# Substitutions at a nanobody–integrase interface

The target was a bacterial site-specific integrase.

Target sequence: MNKTFNLLFFIKKNKIRTNGTAPIYLRITIDGKAADIAAKRYIDPKKWDVKAHKALGNSQEAKTLNLYLKTLEQKVYDFHYLMLKEENFVTAESLKSKLLGTDIEQRMLIPIFQEHNDKVEALVGQDFAPGTLERYKTSLKHTQEFINWKYKVSDIDIMEIDHGFVSDYDFWLRSVRKCGNNTAVKYLKNFKKIIRLCMAHGWITKDPFLGYKAKIKAVERPYLTKEEIQMIYEKEFASDRLNQVRDIFLFSCYTGLAYVIY

Starting nanobody, numbered sequentially rather than by an antibody scheme: EVQLVESGGGLVQPGGSLRLSCAASGFTFSRYDMAWYRQAPGKGRELVAGISVIDLTDYADSVKGRFTISRDNAKNTLYLQMNSLRPEDTAVYYCAAERGALGWDPSSVDYWGQGTLVTVSS

This is the structural model for those sequences.
Amino acid sequence: MNKTFNLLFFIKKNKIRTNGTAPIYLRITIDGKAADIAAKRYIDPKKWDVKAHKALGNSQEAKTLNLYLKTLEQKVYDFHYLMLKEENFVTAESLKSKLLGTDIEQRMLIPIFQEHNDKVEALVGQDFAPGTLERYKTSLKHTQEFINWKYKVSDIDIMEIDHGFVSDYDFWLRSVRKCGNNTAVKYLKNFKKIIRLCMAHGWITKDPFLGYKAKIKAVERPYLTKEEIQMIYEKEFASDRLNQVRDIFLFSCYTGLAYVIY
Amino acid sequence: EVQLVESGGGLVQPGGSLRLSCAASGFTFSRYDMAWYRQAPGKGRELVAGISVIDLTDYADSVKGRFTISRDNAKNTLYLQMNSLRPEDTAVYYCAAERGALGWDPSSVDYWGQGTLVTVSS
Repeated sequence: MNKTFNLLFFIKKNKIRTNGTAPIYLRITIDGKAADIAAKRYIDPKKWDVKAHKALGNSQEAKTLNLYLKTLEQKVYDFHYLMLKEENFVTAESLKSKLLGTDIEQRMLIPIFQEHNDKVEALVGQDFAPGTLERYKTSLKHTQEFINWKYKVSDIDIMEIDHGFVSDYDFWLRSVRKCGNNTAVKYLKNFKKIIRLCMAHGWITKDPFLGYKAKIKAVERPYLTKEEIQMIYEKEFASDRLNQVRDIFLFSCYTGLAYVIY
Repeated sequence: EVQLVESGGGLVQPGGSLRLSCAASGFTFSRYDMAWYRQAPGKGRELVAGISVIDLTDYADSVKGRFTISRDNAKNTLYLQMNSLRPEDTAVYYCAAERGALGWDPSSVDYWGQGTLVTVSS
């Protein structure tokens, strides 16, 4: 089967603005199927060459517009080539989605966490003890409360979860929830399993727990093997009073292990 | 809460340079086309420069060759390097985020920054 790939520009006369200009669209056609993308350029229909699919004439305005359209065309051809290297086939709609950044589904954390807990619940008495389910339910509740506390919203896009999220959640568990070290570590480990699920699906590609692993180990036993131990040993020796001061937030950001790359 | 916070504006002599920054939060920066618009007193907002999610750039004719837009998705930051500044570049500069189409139109902007004043005194 021959693969065909064509791009052309056209105007939509049925969408003329009040100033008399029509929007320019790019049509992507792959294997006989088309998708249209607005180019956010407008032109007087009288100045559009329908046959050549570009602006008429040699004015500075026409040359500038035609150069922009040509540059856009080249970028779309280059992106099509890159997609073919990573995928067995490309459609007009899949290329359009990549170009517009809409190929990435928005995935919210709380529904993902809830779905995981529902699956654990279905296996209670087989693969999971009832206590395991209760810990995941509590972890979800704490995660929701932290999101509201830090961000003043009920949920967060998983793409927004970064190292700062993890550091602040650890701080919140210890300072606001007043969890002991072992309890805070358990809730963070439960949350980490949700993050690992998201990474396994390919929904996120960066590990927000990088560097936190070193922090967890240093909090359990302060030792010199890691110069970053000062962040964790200060928590261990300094107590919750240090956690109650805004300096804890700065401490978490500043000392997330001297050798950890943020 | 979506925030776009501009910085780097100020007073500069003609021929000088400024670098504007826009720190973004509260949305997925890499999914949005980003742009700088400006508004001179008594005029509407006009595109200065835009950069798409696929790094396609666009410039107003009046700034082409003098200004450079760039983005850093890892830092959620948009930049505008302004060189060879002229008195007519005096305006409030706005960071903008938009999506759903290629190209730039102030009526289709989803999020606006507060603006930063750039004054080029002759």

All structures and binding effects described here were computed, and none was measured.

## CDR3 and the surface around target Lys40

The first step was G103S, at a CDR3 glycine that only grazed target Lys40 and Tyr68. The predicted effect was negative, so the starting design remained the parent sequence. The variant had no reliable pose, and such faint contacts did not explain why.

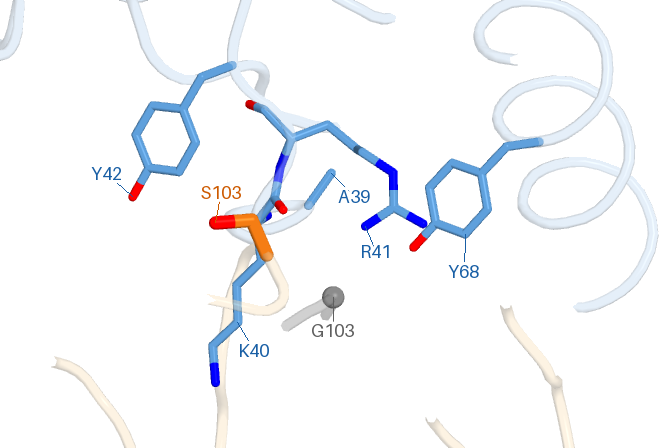
G103S laid onto the earlier pose near target Lys40, Tyr42 and Tyr68, with the old residue gray, the new one orange and target residues blue. The close-ups each come from a single predicted structure, whose polar contacts are dashed; the text goes by what most predictions agree on, which may be fewer bonds.

L102A shortened a CDR3 leucine that lay against target Ile37 and shared a backbone hydrogen bond with target Ala38. It was computed to be favorable and was kept. The nanobody shifted, and Ala102 paired its backbone with that of target Lys40. Binder Arg31, Asp33 and Ile54 gained packing against target Gly101, Lys40 and Lys75, respectively, although Ile54 left target Phe79 and Leu99. The smaller side chain may have let the loop settle into a better register.

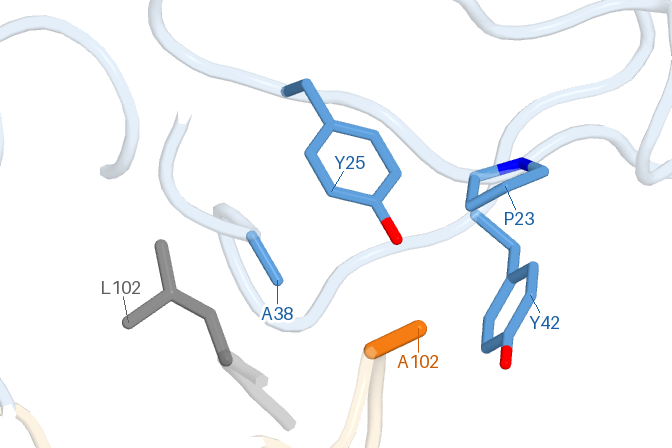
L102A, with the old binder laid onto the new pose near target Tyr25, Ala38 and Tyr42.

The next step combined D33Q, D58Y and W104E. Binder Asp33 and Asp58 had formed salt bridges with target Lys40 and Arg41, respectively, while binder Trp104 rested against that same lysine. The trio badly underperformed in silico and was dropped. No dependable binding mode emerged. Removing two charge pairs and an aromatic contact was a plausible cause, but no single substitution could be blamed.

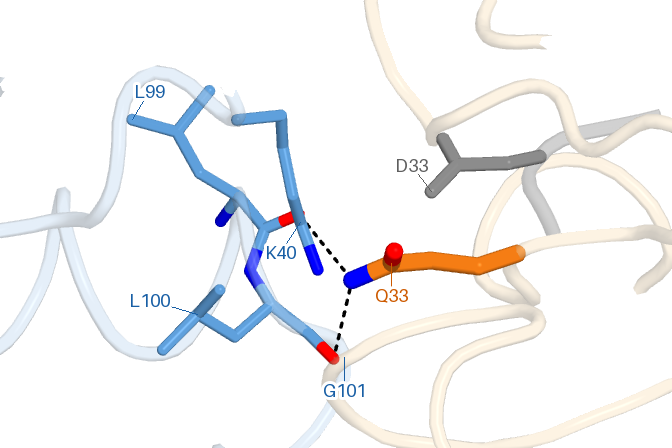
D33Q beside target Lys40, Leu99, Leu100 and Gly101.

## CDR2, CDR3 and the target's helical face

L56F replaced a CDR2 leucine nestled among target Tyr68, Thr71, Leu72 and Lys75. It was predicted to destabilize the complex, and leucine stayed. The variant could not be placed with confidence; a rigid, flat ring probably fitted this stretch of helix less well than a branched aliphatic chain.

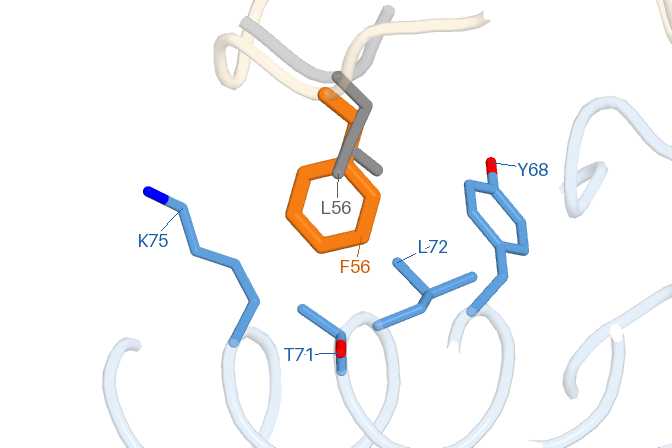
L56F among target Tyr68, Thr71, Leu72 and Lys75.

A102W changed the CDR3 alanine whose backbone bonded to target Lys40. The predicted effect was strongly negative, leaving the parent sequence unchanged. No convincing pose was found. With alanine ahead of both leucine and tryptophan, the position appeared to have little use for bulk.

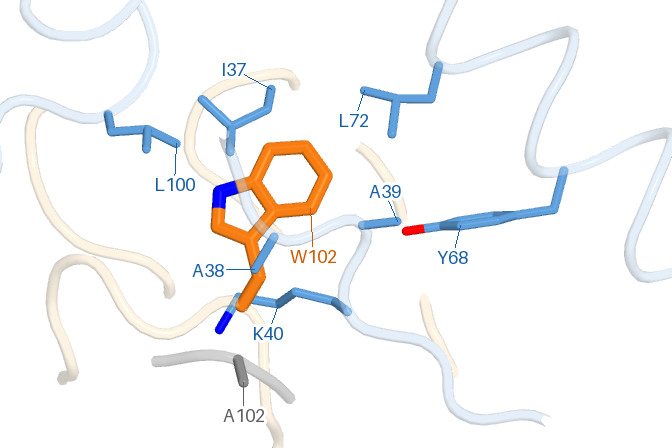
A102W laid onto the earlier pose near target Ile37, Ala38, Lys40 and Leu72.

In CDR2, I54V removed one carbon from an isoleucine that leaned on target Lys75 and hydrogen-bonded to it through the binder's backbone. This was computed to be highly unfavorable and was discarded. The resulting pose was uncertain. Valine preserved the branching near the backbone, so lost reach was the likelier problem.

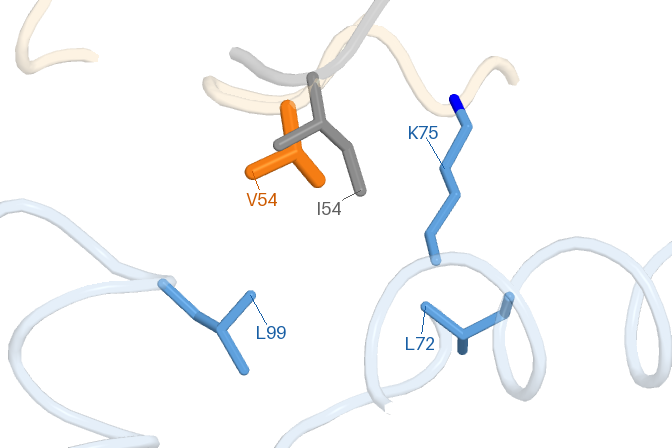
I54V near target Leu72, Lys75 and Leu99.

## The target's Gly101 loop and Lys40

R31K exchanged one positive residue for another in CDR1, where arginine had touched target Gly101. It outperformed the parent sequence in silico and was carried forward. Lys31 retained that contact, packed against target Ile104 and hydrogen-bonded to its backbone, while binder Ile54 regained target Leu99. Since the charge was unchanged, fit probably made the difference.

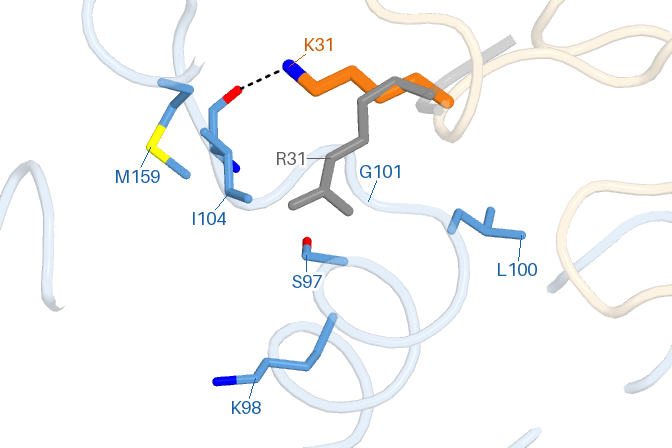
R31K beside target Leu100, Gly101 and Ile104.

E98Q neutralized the CDR3 glutamate that formed a salt bridge with target Lys40. It was predicted to destabilize the complex severely and was not retained. The variant lacked a trustworthy pose, suggesting that this parent sequence depended on the charge pair.

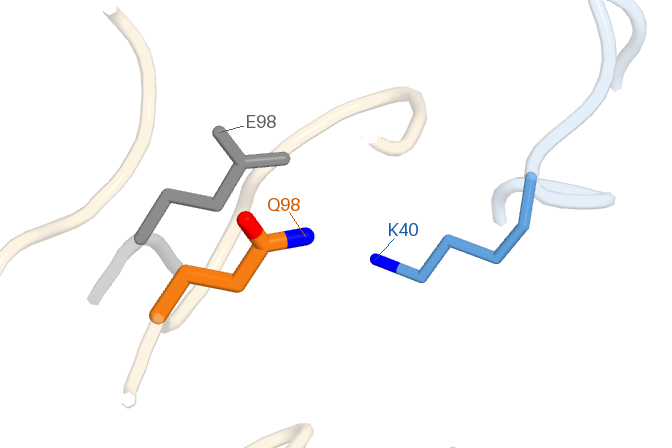
E98Q beside target Lys40.

K31R, S52T and G103S then came together. Binder Lys31 had contacted target Gly101 and Ile104, Ser52 had no consistent partner, and Gly103 brushed target Lys40 and Tyr42. The predicted effect was positive, and all three entered the parent sequence.

Arg31 touched target Gly101 and now formed a salt bridge with target Asp103. Thr52 only skimmed target Lys40, and Ser103 remained as peripheral as the glycine. Binder Ile54 recovered target Phe79, and binder Arg99 settled against target Thr102. In exchange, binder Asp33 lost its packing on Lys40, and binder Ala102 lost its backbone bond to that lysine and a contact with target Tyr25. Earlier single steps had favored lysine at 31 and glycine at 103, so Thr52 or the combination may have been responsible, but neither explanation was isolated.

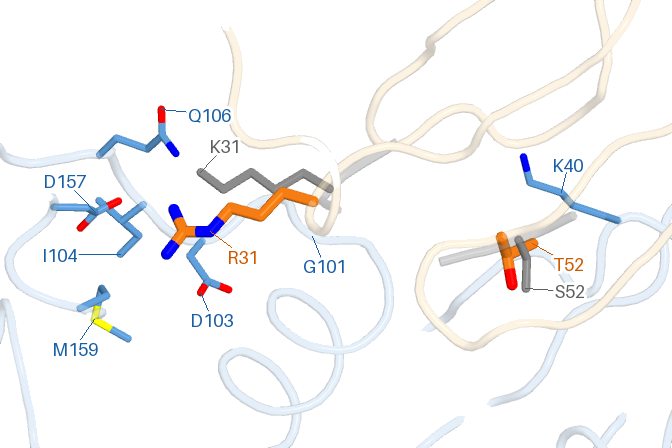
K31R and S52T with target residues including Lys40, Gly101, Asp103 and Ile104.

## The hydrophobic patch and its polar neighbors

L56Q put an amide in place of the binder leucine seated against target Tyr68, Thr71, Leu72 and Lys75. It underperformed in silico by a wide margin and was rejected. No credible pose remained. Burying glutamine costs it hydrogen bonds to water, and this patch probably offered little in return.

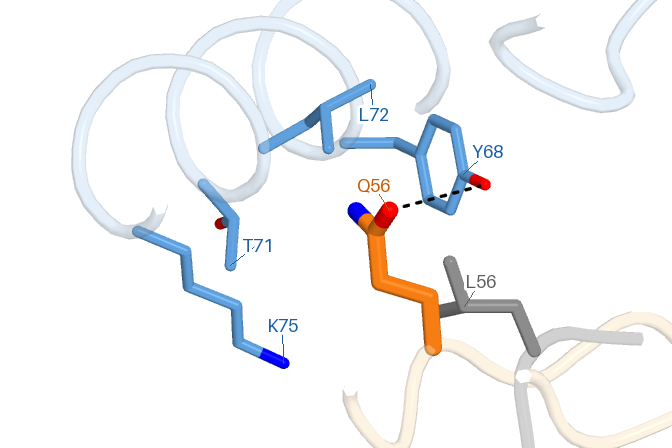
L56Q facing target Tyr68, Thr71, Leu72 and Lys75.

E98Q was then made in the updated parent sequence, where binder Glu98 still formed its salt bridge with target Lys40. Here it was computed to be favorable and was adopted. Gln98 hydrogen-bonded to the lysine, while binder Ala101 lost a backbone hydrogen bond to it. The intervening triple substitution may have changed the lysine's surroundings enough to suit a neutral partner, though the contacts did not fully explain the reversal.

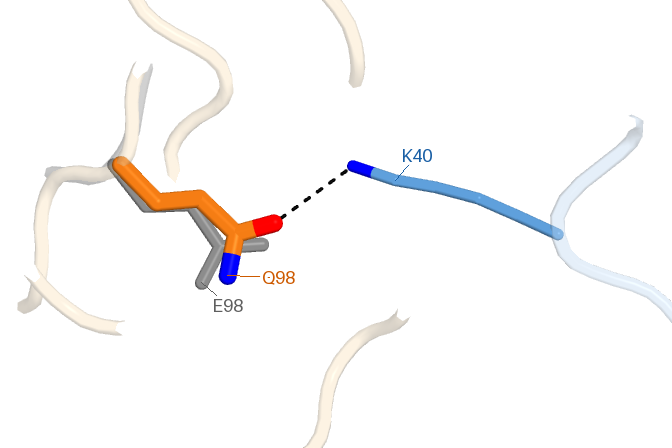
E98Q and the neighboring target Lys40.

I54Y altered the CDR2 isoleucine that now touched target Lys75, Phe79 and Leu99 and kept its backbone bond to Lys75. The predicted effect was sharply negative, so isoleucine remained. The binder's placement became unreliable, probably because tyrosine's long, polar-tipped ring was too much for the space between those helical residues.

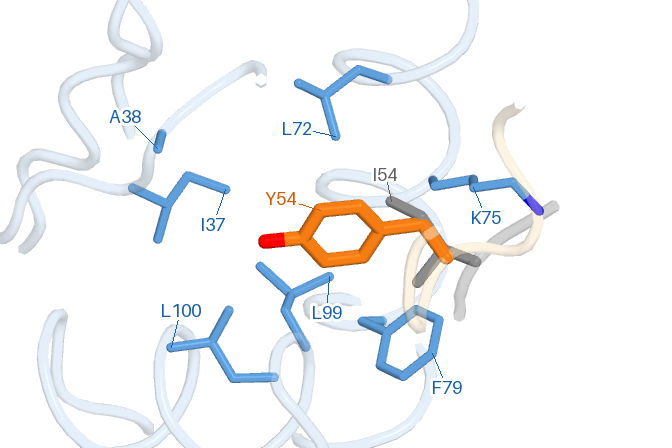
I54Y among target Leu72, Lys75, Phe79 and Leu99.

Another step joined L56F, R99K and W104A. Binder Leu56 had occupied its site along the target helix, Arg99 had touched target Thr102 and bonded to the backbone of target Gly101, and Trp104 had lain against target Lys40. The set was computed to be very unfavorable and was abandoned. The nanobody adopted a different pose, with Phe56 against target Ala39, Lys40, Leu72 and Leu100, and neither Lys99 nor Ala104 held a lasting contact. L56F had already been unfavorable alone, and losing the CDR3 contacts may have compounded that.

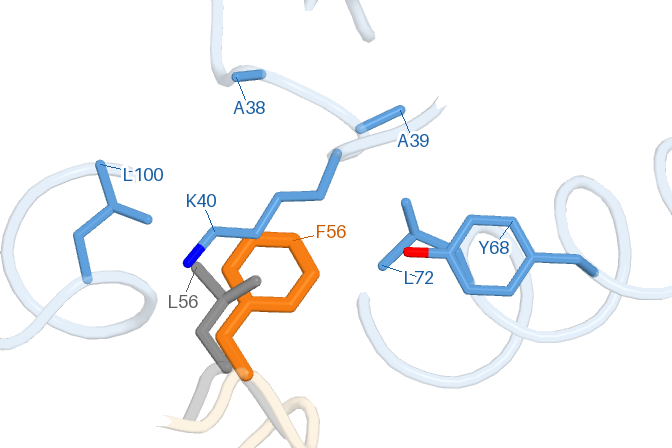
L56F, with the old binder laid onto the new pose near target Ala39, Lys40, Leu72 and Leu100.

I54L moved the branch point of the binder side chain lying against target Lys75, Phe79 and Leu99. It underperformed in silico and was not kept. Leu54 preserved the backbone bond and the contacts with Lys75 and Leu99 but missed Phe79. Together with valine and tyrosine, this suggested that the site was selective for shape as well as hydrophobicity.

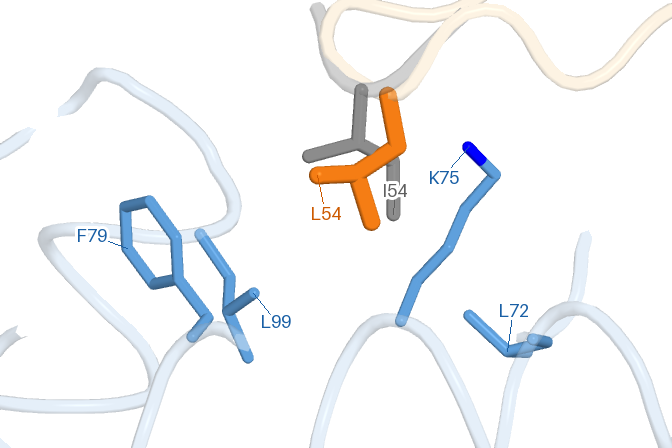
I54L beside target Lys75, Phe79 and Leu99.

## The interface as a whole

The best design carried S52T, E98Q, L102A and G103S. It far outperformed the starting nanobody in silico, and its interface was predicted with confidence.

Final sequence: EVQLVESGGGLVQPGGSLRLSCAASGFTFSRYDMAWYRQAPGKGRELVAGITVIDLTDYADSVKGRFTISRDNAKNTLYLQMNSLRPEDTAVYYCAAQRGAASWDPSSVDYWGQGTLVTVSS

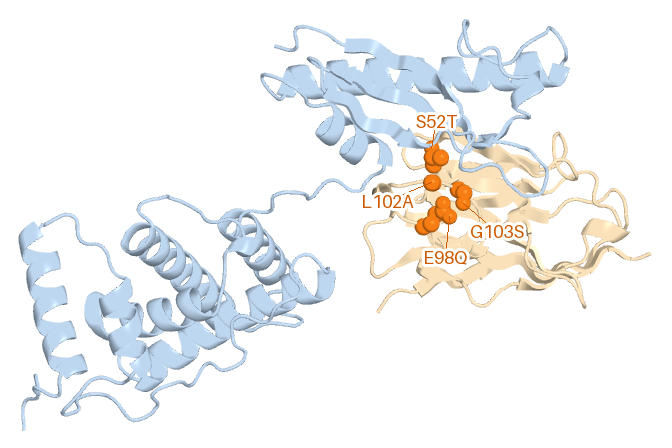
The final complex, with the target pale blue, the binder pale orange and the side chains that differ from the start as orange spheres.

The predictions favored closely fitted aliphatic side chains in CDR2: Ile54 against target Lys75, Phe79 and Leu99, and Leu56 against target Tyr68, Thr71, Leu72 and Lys75. Binder Val53, never varied, covered target Leu100.

Elsewhere they favored complementary polar groups. Binder Asp33 and Asp58 paired with target Lys40 and Arg41, while binder Gln98 and Trp104 gave the lysine a hydrogen bond and an aromatic surface. Binder Arg31 formed salt bridges with target Asp103 and Glu105, and binder Arg99 held target Gly101 and Thr102. The case for Asp33, Asp58, Arg99 and Trp104 was less direct, because they were only changed in groups.

The predictions also favored keeping binder position 102 small, and avoiding a shorter, differently branched or aromatic residue at 54 or a polar or aromatic one at 56. Choices at binder positions 31, 98 and 103 fared differently with different accompanying substitutions, so they would need rechecking in any new parent sequence.